# Reading a nanobody interface on a TraR/DksA family regulator

The target is a TraR/DksA family transcriptional regulator from Kribbella, and the sequence shown may be one domain of it.

Target sequence: MTTDVGRTQHASEPEARQRLEHERNSRLTQLRAIEDGAPHTEDELQPAHTASIQRVLEEIDSAGQRLAHGSYGTCKRCRRAVPVERLEILPYVALCVACQERAI

Starting nanobody: QVQLQESGGGLVQPGGSLRLSCIASGRTFSIDVMGWFRQVPGKERTFVSGIGLSDGSTYYVNSVKGRFTISRDRAKNTVYLQMNSLKPEDTAVYYCAAYDPGTMADYWGQGTQVTVSS

Structure prediction before any mutation:
């Protein structure tokens, strides 16, 4: 039973899972388009863009693990709830705004 | 490094409209989300609206749904917040925000004052 330790009470698990899957599919589509050569920015920018997309995919996978273990929606650093509005737009994020700012 | 510059704030009567703009510059290619927060003195910044730059999905806090519309102009690296049917409780400093997963950082503009009063 992982229901109480670190578990978020803001977004339902099915809704969060659906948002994470949507974000994942969107990023996989972006990577496939880059690999097929469709979008054309400067060559020096394409590796950084690809790396950023891959970073998001890693964060989505990590968020999925937190959802499975019942800690989704809890700030990884301060253990307070991440505001539901932040999770709606950044479903993969692990930190609240305050802790994210201190990590810089 | 990302810089955000807001514009469009001002004084307006209840029921009026304003359109906020936020121009992003610098290394903007990896920004994943842009949006708006607002802050009343003595209180924390609170989310207003956001737009996902990968798929164009839009998000709103319940108190502004139906009155505010977020949109983007990809060619100009600009996000807009159209604020209609403004109420005194919408009075705040509005901040543009962006999240860049490449740097794992939130970026903020300097804020623009919106005042709704008779």
């Amino acid at each position: 039973m992982t229901t109480d330790v670190g578990r978020t009470q803001h977004a339902s698990e099915p809704e969060a899972r659906q948002r994470l899957e949507h974000e994942r599919n969107s990023r996989l589509t972006q990577l496939r388009a880059i690999e097929d050569g469709a979008p054309h920015t400067e060559d020096e920018l394409q590796p950084a863009h690809t790396a950023s997309i891959q970073r998001v995919l890693e964060e989505i996978d990590s968020a999925g693990q937190r959802l499975a273990h019942g800690s989704y929606g809890t700030c990884k650093r301060c253990r307070r709830a991440v505001p539901v509005e932040r999770l709606e737009i950044l479903p993969y994020v692990a930190l609240c705004v305050a802790c994210q700012e201190r990590a810089i | 490094q990302v810089q955000l510059q807001e514009s469009g704030g001002g004084l307006v009567q209840p029921g009026g409209s304003l359109r906020l703009s936020c121009i992003a510059s610098g290394r903007t290619f990896s920004i994943d989300v842009m949006g708006w927060f607002r802050q009343v003195p003595g209180k924390e910044r609170t989310f207003v609206s956001g737009i996902g730059l990968s798929d164009g999905s839009t998000y709103y806090v319940n108190s502004v749904k139906g009155r505010f519309t977020i949109s983007r102009d990809r060619a100009k690296n600009t996000v807009y917040l159209q604020m209609n049917s403004l109420k005194p409780e919408d009075t705040a400093v509005y901040y543009c925000a962006a999240y860049d997963p490449g740097t794992m950082a939130d970026y903020w503009g300097q804020g623009t004052q919106v005042t709704v009063s008779s």

Every structure and every outcome described here is computed, and none has been measured in an experiment. Residues are numbered sequentially along each chain as shown, not by an antibody numbering scheme.

## CDR3 and its neighbours facing Leu90, Tyr92 and Arg86

Trial 1 applies S57R + Y99I to the starting design, which serves as the first reference. The pair is predicted to diminish binding, so the reference stays. In the reference, the binder's Ser57 has no steady partner, while its Tyr99 lies against the target's Leu90, Tyr92 and Gln100. The model finds no dependable placement for the variant, so its new contacts can't be read. One likely factor is that isoleucine lacks the aromatic ring that tyrosine offers this patch, though S57R may also contribute.

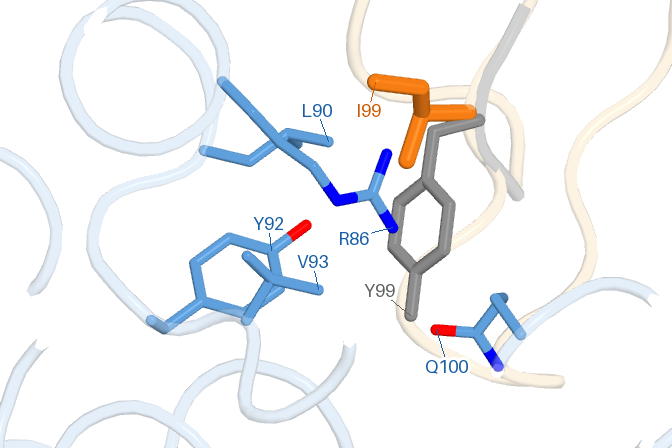
Y99I laid onto the earlier design's pose, with the old side chain in gray, the new one in orange and the target's Arg86, Leu90, Tyr92, Val93 and Gln100 in blue. Here and below, any dashes link polar atoms that lie close in one sampled model; the text follows the consensus of the predictions, so the two can differ.

Trial 2 tests V33I + G50V + D106W on the same reference. Predicted binding is reduced. Before the edits, the binder's Val33 rests on the target's Ile89 and Leu90, Gly50 only grazes Ile89, and Asp106 forms a salt bridge with Arg86 while also lying against Gln100. Again the variant has no reliable pose. Tryptophan carries no charge to pair with the target's Arg86, which probably hurts, but the three edits can't be separated.

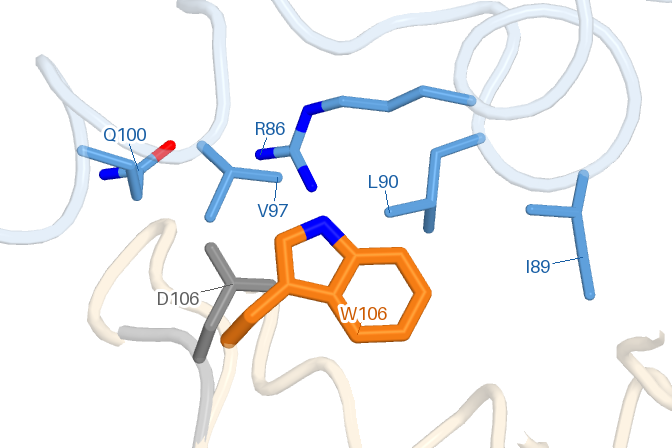
D106W laid onto the earlier design's pose, near the target's Arg86, Ile89, Leu90, Val97 and Gln100.

Trial 3 introduces D55G + M104Q. Predicted binding is essentially unchanged, and the edits are not carried forward. The binder's Asp55 gives up a hydrogen bond to the target's His22 but also leaves the neighbourhood of the like-charged Glu23. At 104, the methionine's backbone hydrogen bond to Gln100 disappears, while the new glutamine side chain lies against Arg55. Elsewhere, the binder's Ser54 gains a hydrogen bond to Gln30, and its Asp32 is no longer close to Glu23. These gains and losses may roughly offset one another.

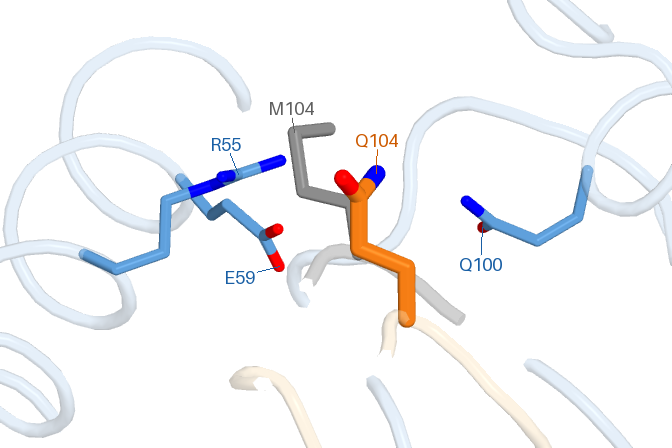
M104Q, near the target's Arg55, Glu59 and Gln100.

Trial 4 pairs Y99R + P101A. The variant is predicted to bind more weakly than the reference. The binder's Tyr99 starts against the target's Leu90, Tyr92 and Gln100, and its Pro101 against Val56. No trustworthy pose emerges after the edits. Arginine puts a positive charge where the reference has an aromatic ring beside the hydrophobic Leu90, a plausible mismatch. Alanine is also smaller than proline, and the trial doesn't show which edit matters more.

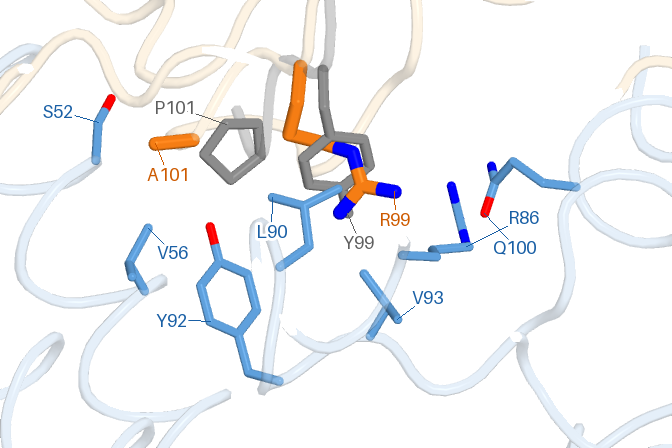
Y99R and P101A, near the target's Ser52, Val56, Arg86, Leu90, Tyr92, Val93 and Gln100.

## CDR2 beside Glu23, Glu88 and Ile89

Trial 5 combines G52K + Y59W + Y99F. This set outperforms the reference in silico, and all three edits are carried forward. The binder's Gly52 had no steady target contact. Lys52 forms a salt bridge with the target's Glu23, reaches the backbone of Ile89 with a side-chain hydrogen bond and covers part of Ile89, despite sitting near the like-charged Arg27. Trp59 keeps tyrosine's contacts with Glu88 and Ile89, and Phe99 stays on Leu90 and Tyr92 while exchanging Gln100 for Val93. The new charge pair with Glu23 is a likely contributor, but the gain belongs to the set.

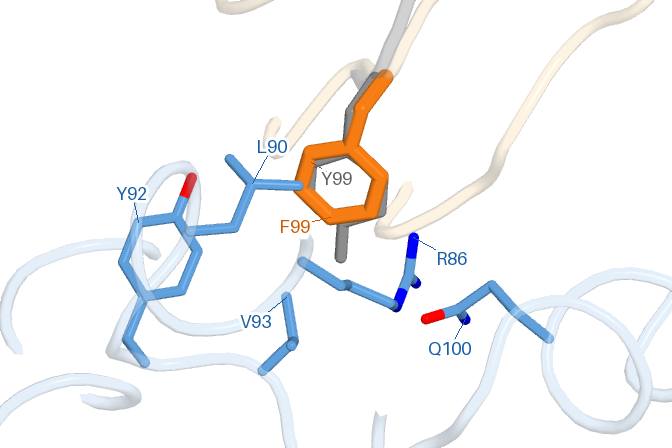
Y99F, near the target's Arg86, Leu90, Tyr92, Val93 and Gln100.

## The CDR3 tip near Ala51, Ser52 and Arg55

Trial 6 makes G102S + D106G in the new reference. The modelled interaction gets weaker. The binder's Gly102 had only light contact with the target's Ser52 and Arg55, and Ser102 now sits firmly against Ser52. At 106, however, glycine removes both the salt bridge to Arg86 and the contact with Gln100. Losing that charge pair probably outweighs the small gain at 102, although the edits were not tested separately.

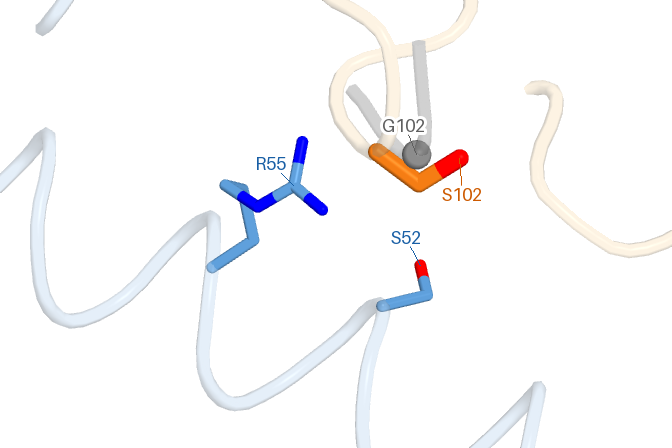
G102S, near the target's Ser52 and Arg55.

Trial 7 brings in M104T + A105Y. Predicted binding falls sharply. In the reference, the binder's Met104 covers the target's Arg55 and Glu59 and makes a backbone hydrogen bond to Gln100, which Ala105 touches only lightly. The variant yields no pose firm enough to interpret. Threonine is shorter than methionine and may cover less of Arg55 and Glu59, but the tyrosine at 105 could be equally responsible.

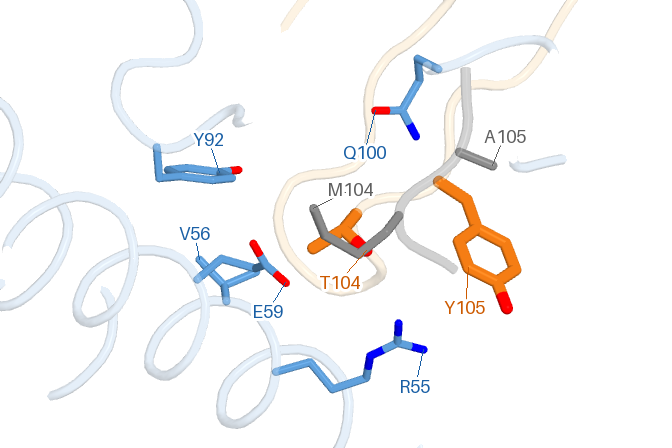
M104T and A105Y, near the target's Arg55, Val56, Glu59, Tyr92 and Gln100.

Trial 8 adds L53W + G102L. The variant is predicted to bind more tightly, and both edits join the reference. The binder's residue 53 has no steady target contact as either leucine or tryptophan, so the contacts give no reason to credit that edit. At 102, leucine settles against the target's Ala51 and Ser52, where glycine had no side chain to offer. This added nonpolar contact is a reasonable, if unisolated, explanation.

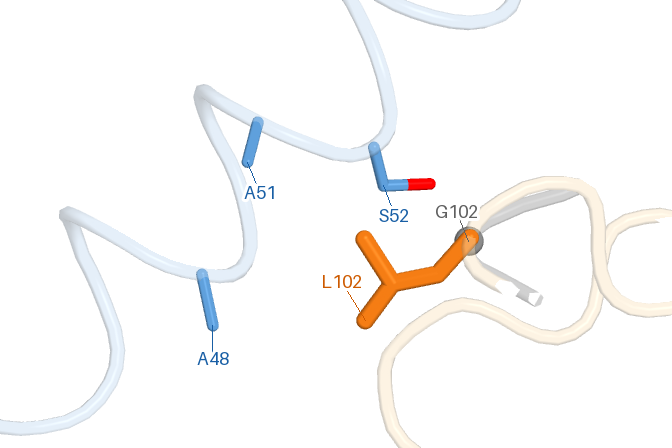
G102L, near the target's Ala48, Ala51 and Ser52.

## CDR2 and CDR3 from Glu23 to Tyr92

Trial 9 applies S54G + F99Y. It underperforms the reference in silico. The binder's Ser54 loses only a light touch on the target's Gln30. Tyr99 meets the same four residues as Phe99 did: Leu90, Tyr92, Val93 and Gln100. Met104 also loses its contact with Glu59. The contacts explain little here. Tyrosine's extra hydroxyl may suit this largely nonpolar patch less well, but S54G remains a possible cause.

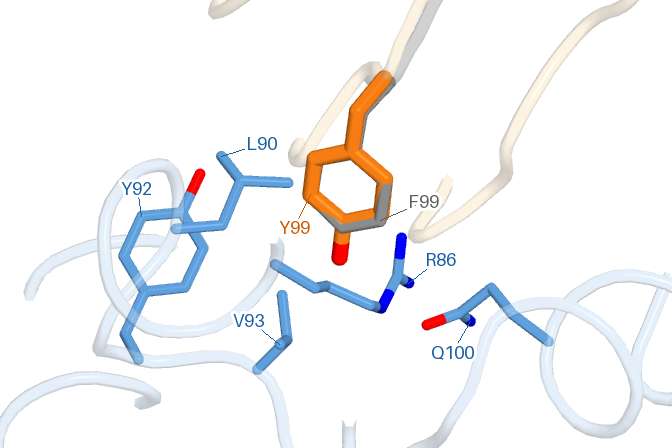
F99Y, near the target's Arg86, Leu90, Tyr92, Val93 and Gln100.

Trial 10 swaps in K52E + D55E. The pair is predicted to diminish binding severely. The binder's Lys52 loses its salt bridge with the target's Glu23 and its hydrogen bond to the Ile89 backbone. Glu52 instead pairs with Arg27 but sits near Glu23, which has the same charge. Glu55 gains a hydrogen bond to Ser26 in place of a light touch on His22, and the binder's Asp32 moves away from Glu23. Repulsion between Glu52 and Glu23 is a likely part of the loss, which the new bonds do not make up for.

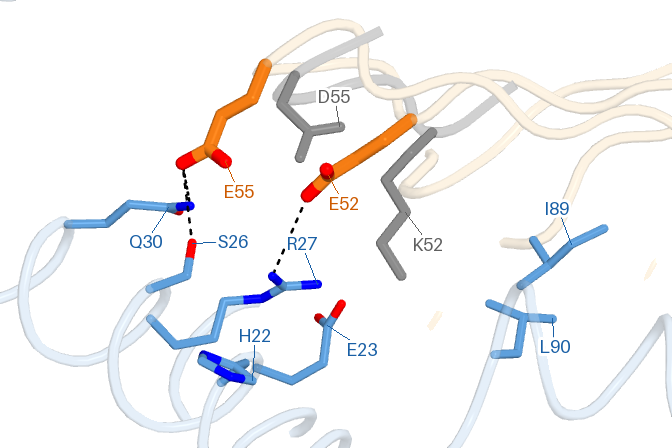
K52E and D55E, near the target's His22, Glu23, Ser26, Arg27, Gln30, Ile89 and Leu90.

Trial 11 tries W59Y + F99Y, leaving Lys52 in place. Predicted binding is reduced. The binder's Tyr59 still rests on the target's Glu88 and Ile89, and Tyr99 still meets Leu90, Tyr92 and Val93 but loses Gln100. Tyrosine has a smaller ring system than tryptophan and is more polar than phenylalanine, so both positions may lose some hydrophobic contact. The trial favors the Trp59 and Phe99 pair without ranking its members.

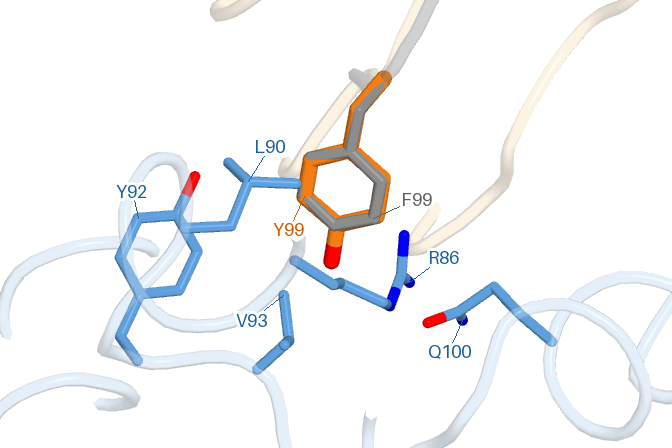
F99Y, near the target's Arg86, Leu90, Tyr92, Val93 and Gln100.

Trial 12 groups F99Y + P101G + L102F. The modelled interaction weakens. The binder's Tyr99 loses contact with the target's Gln100, and Gly101 keeps only faint contacts where Pro101 had covered Val56 and Tyr92. Phe102 holds on to Ala51 and Ser52 and adds a backbone hydrogen bond to Arg55. Met104 gains Val56, while the binder's Phe29 loses Leu45. Glycine's missing side chain plausibly costs cover over Val56, but no single edit can be blamed.

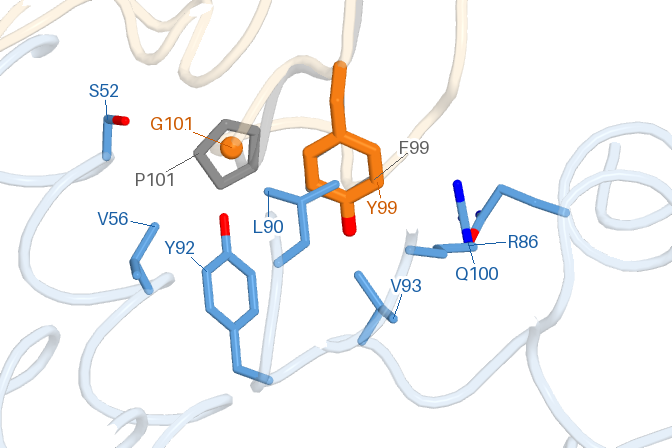
F99Y and P101G, near the target's Ser52, Val56, Arg86, Leu90, Tyr92, Val93 and Gln100.

## CDR1 and the loops around it

Trial 13 tests V33F + A105R. The pair is predicted to boost binding, and both edits are carried forward. The binder's Phe33 rests on the same target residues as Val33 did, Ile89 and Leu90, while Arg105 touches Gln100 as lightly as alanine did. Lys52 also gains contact with Ile89. Phenylalanine's larger nonpolar surface may strengthen the hold on Ile89 and Leu90. The contacts show no clear role for Arg105.

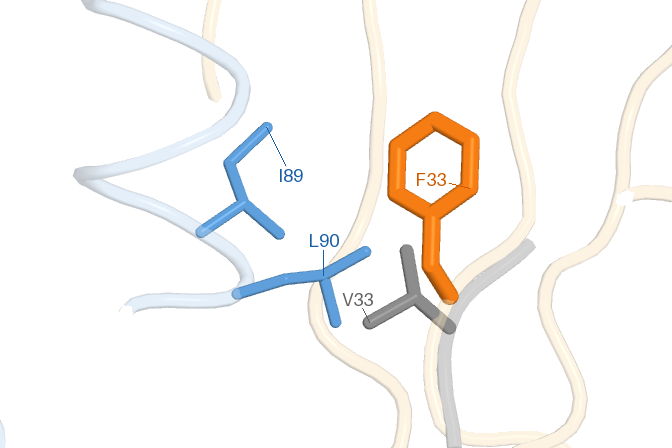
V33F, near the target's Ile89 and Leu90.

Trial 14 makes P101K + R105P + D106S. Predicted binding drops by a large margin. The reference has the binder's Pro101 against the target's Val56 and Tyr92, Arg105 brushing Gln100, and Asp106 in a salt bridge with Arg86 and against Gln100. The variant's pose is too uncertain to interpret. Serine cannot supply the negative charge that pairs with Arg86, a probable contributor among three simultaneous changes.

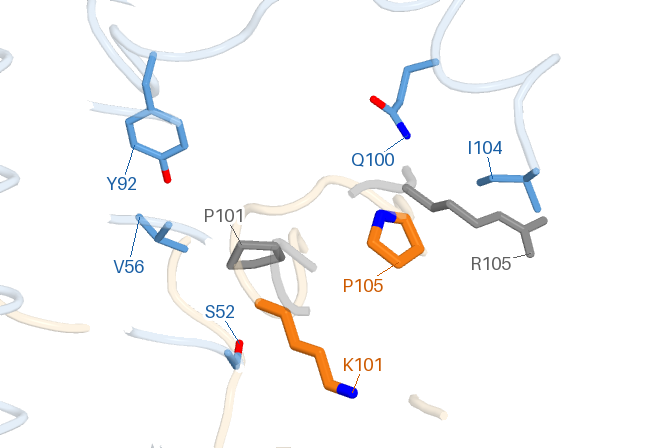
P101K and R105P, near the target's Ser52, Val56, Tyr92, Gln100 and Ile104.

Trial 15 introduces R27I + K52H, with both edits in the binder. The variant is predicted to bind more weakly. The binder's residue 27 has no steady target contact before or after. His52 keeps a hydrogen bond to the target's Glu23 and contact with Ile89, but loses lysine's salt bridge and its bond to the Ile89 backbone. Asp55 regains a hydrogen bond to His22, while Asp32 loses Leu90, Pro101 loses Tyr92 and Leu102 loses Ala51. Histidine is mostly uncharged near neutral pH, so it probably pairs less strongly with Glu23.

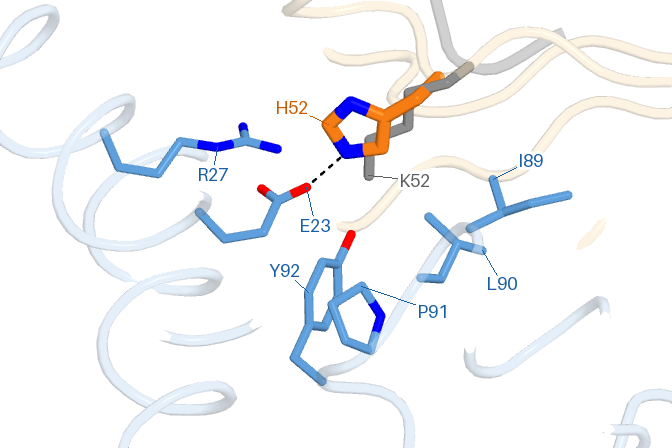
K52H, near the target's Glu23, Arg27, Ile89, Leu90, Pro91 and Tyr92.

Trial 16 combines F29R + M104S. It underperforms the reference by a wide margin in silico. The binder's Phe29 sits against the target's Ala48 and His49, whereas Arg29 makes only glancing contact with them and Asp43. Ser104 keeps the backbone hydrogen bond to Gln100 but loses methionine's cover over Arg55 and Glu59. Leu102 gains a backbone hydrogen bond to Arg55, and Asp32 loses Leu90 and its closeness to Glu23. Both edits replace a large nonpolar side chain with a polar one, a likely shared weakness.

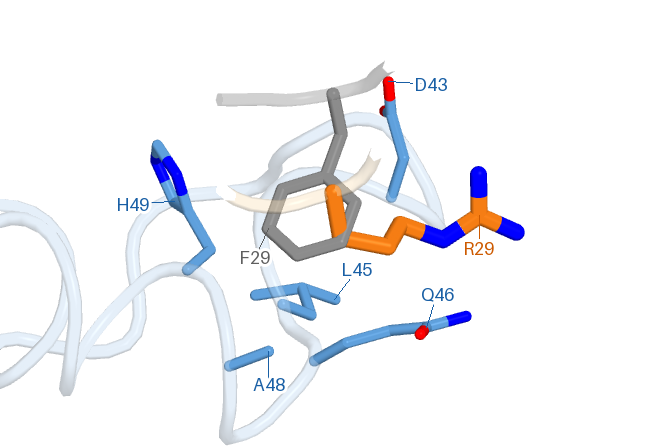
F29R, near the target's Asp43, Leu45, Gln46, Ala48 and His49.

## CDR2 against Ile89 and the adjoining loops

Trial 17 applies G50A + T103D. Predicted binding is improved, and both edits enter the reference. The binder's Ala50 now rests on the target's Ile89, where Gly50 had no steady contact. Residue 103 has none as either threonine or aspartate. Met104 gains Tyr92, but Lys52 loses its contact with Ile89, Pro101 loses Tyr92 and Trp108 loses Val97. Alanine's small nonpolar side chain may suit the space beside Ile89, while any benefit from Asp103 is unexplained by the contacts.

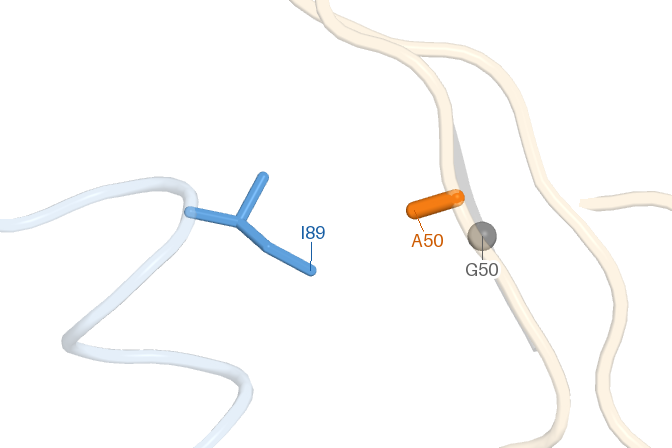
G50A, near the target's Ile89.

Trial 18 tries K52L + W59Y + L102G. The modelled interaction becomes far weaker. The binder's Leu52 reaches the target's Ile89 but cannot form a salt bridge with Glu23 or a side-chain hydrogen bond to the Ile89 backbone. Tyr59 keeps only a faint touch on Glu88, and Gly102 trades leucine's contacts with Ala51 and Ser52 for a backbone hydrogen bond to Ser52. Losing lysine's charge probably matters, but all three positions lose something.

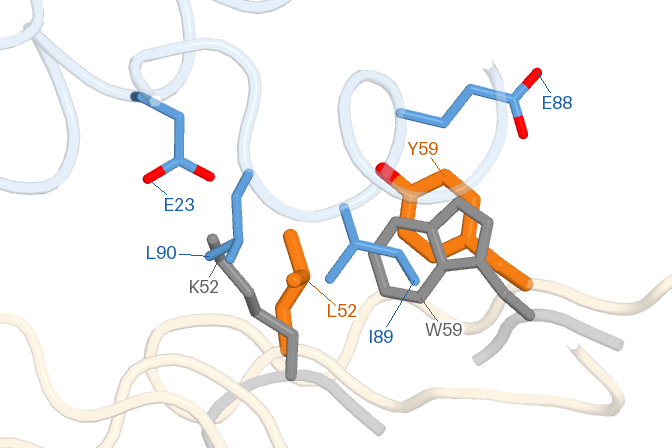
K52L and W59Y, near the target's Glu23, Glu88, Ile89 and Leu90.

Trial 19 pairs S30T + A50M. Predicted binding is greatly reduced. The binder's Thr30 sits more firmly against the target's Ser52 than Ser30 did, and Met50 still rests on Ile89. Elsewhere, the binder's Phe29 loses His49, and Asp32 loses Leu90 and its closeness to Glu23. Methionine is much larger than alanine and may disturb its surroundings, though S30T could also play a part.

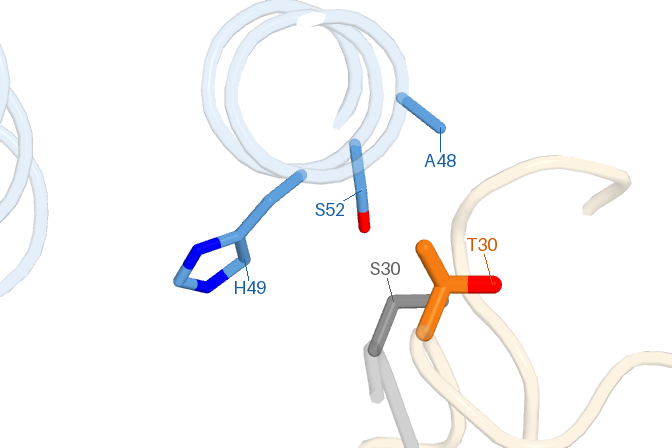
S30T, near the target's Ala48, His49 and Ser52.

## The overall best design

The best design is the reference set in trial 17. It carries V33F + G50A + G52K + L53W + Y59W + Y99F + G102L + T103D + A105R, and it is predicted to bind far more tightly than the starting nanobody.

Final nanobody: QVQLQESGGGLVQPGGSLRLSCIASGRTFSIDFMGWFRQVPGKERTFVSAIKWSDGSTWYVNSVKGRFTISRDRAKNTVYLQMNSLKPEDTAVYYCAAFDPLDMRDYWGQGTQVTVSS

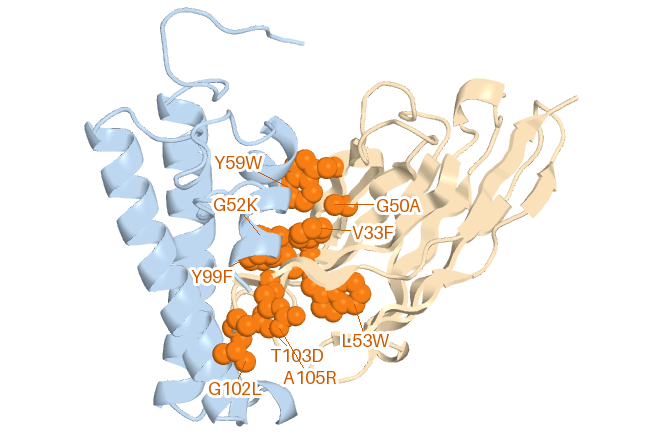
The whole final complex, with the target in pale blue, the binder in pale orange and the side chains that differ from the start as orange spheres.

## What this target wants from a binder

The predictions favor a nonpolar core over the target's Ile89, Leu90, Tyr92 and Val93. In the binder, that means phenylalanine at 33 and 99, tryptophan at 59 and a small alanine at 50. Tyrosine at 99 accompanies a weaker prediction each time it replaces phenylalanine, always alongside another edit. Isoleucine and arginine there also appear only in weaker variants.

Around that core, charge needs to match. Lysine at 52 suits the target's Glu23, and glutamate, histidine and leucine all appear in weaker variants. Aspartate at 106 pairs with Arg86, and every variant that replaces it does worse. The binder's Asp32 pairs with the target's Arg27 and hydrogen-bonds to Tyr92 in the final model, but it was never edited, so its importance is untested.

At the edges, the predictions favor phenylalanine at 29 near Ala48 and His49, proline at 101 over Val56, and leucine at 102 beside Ala51 and Ser52. Methionine at 104 covers Arg55 and Glu59. Short threonine or serine there coincides with large losses, while the longer glutamine appears in a variant that holds level.

The main things to avoid are a negative charge at 52, loss of the negative charge at 106 and a bulky side chain at 50. These remain cautious lessons, because every trial changed more than one residue. The benefits of Trp53, Asp103 and Arg105 are the least certain: each arrived with another edit, and the contacts give little reason to credit them.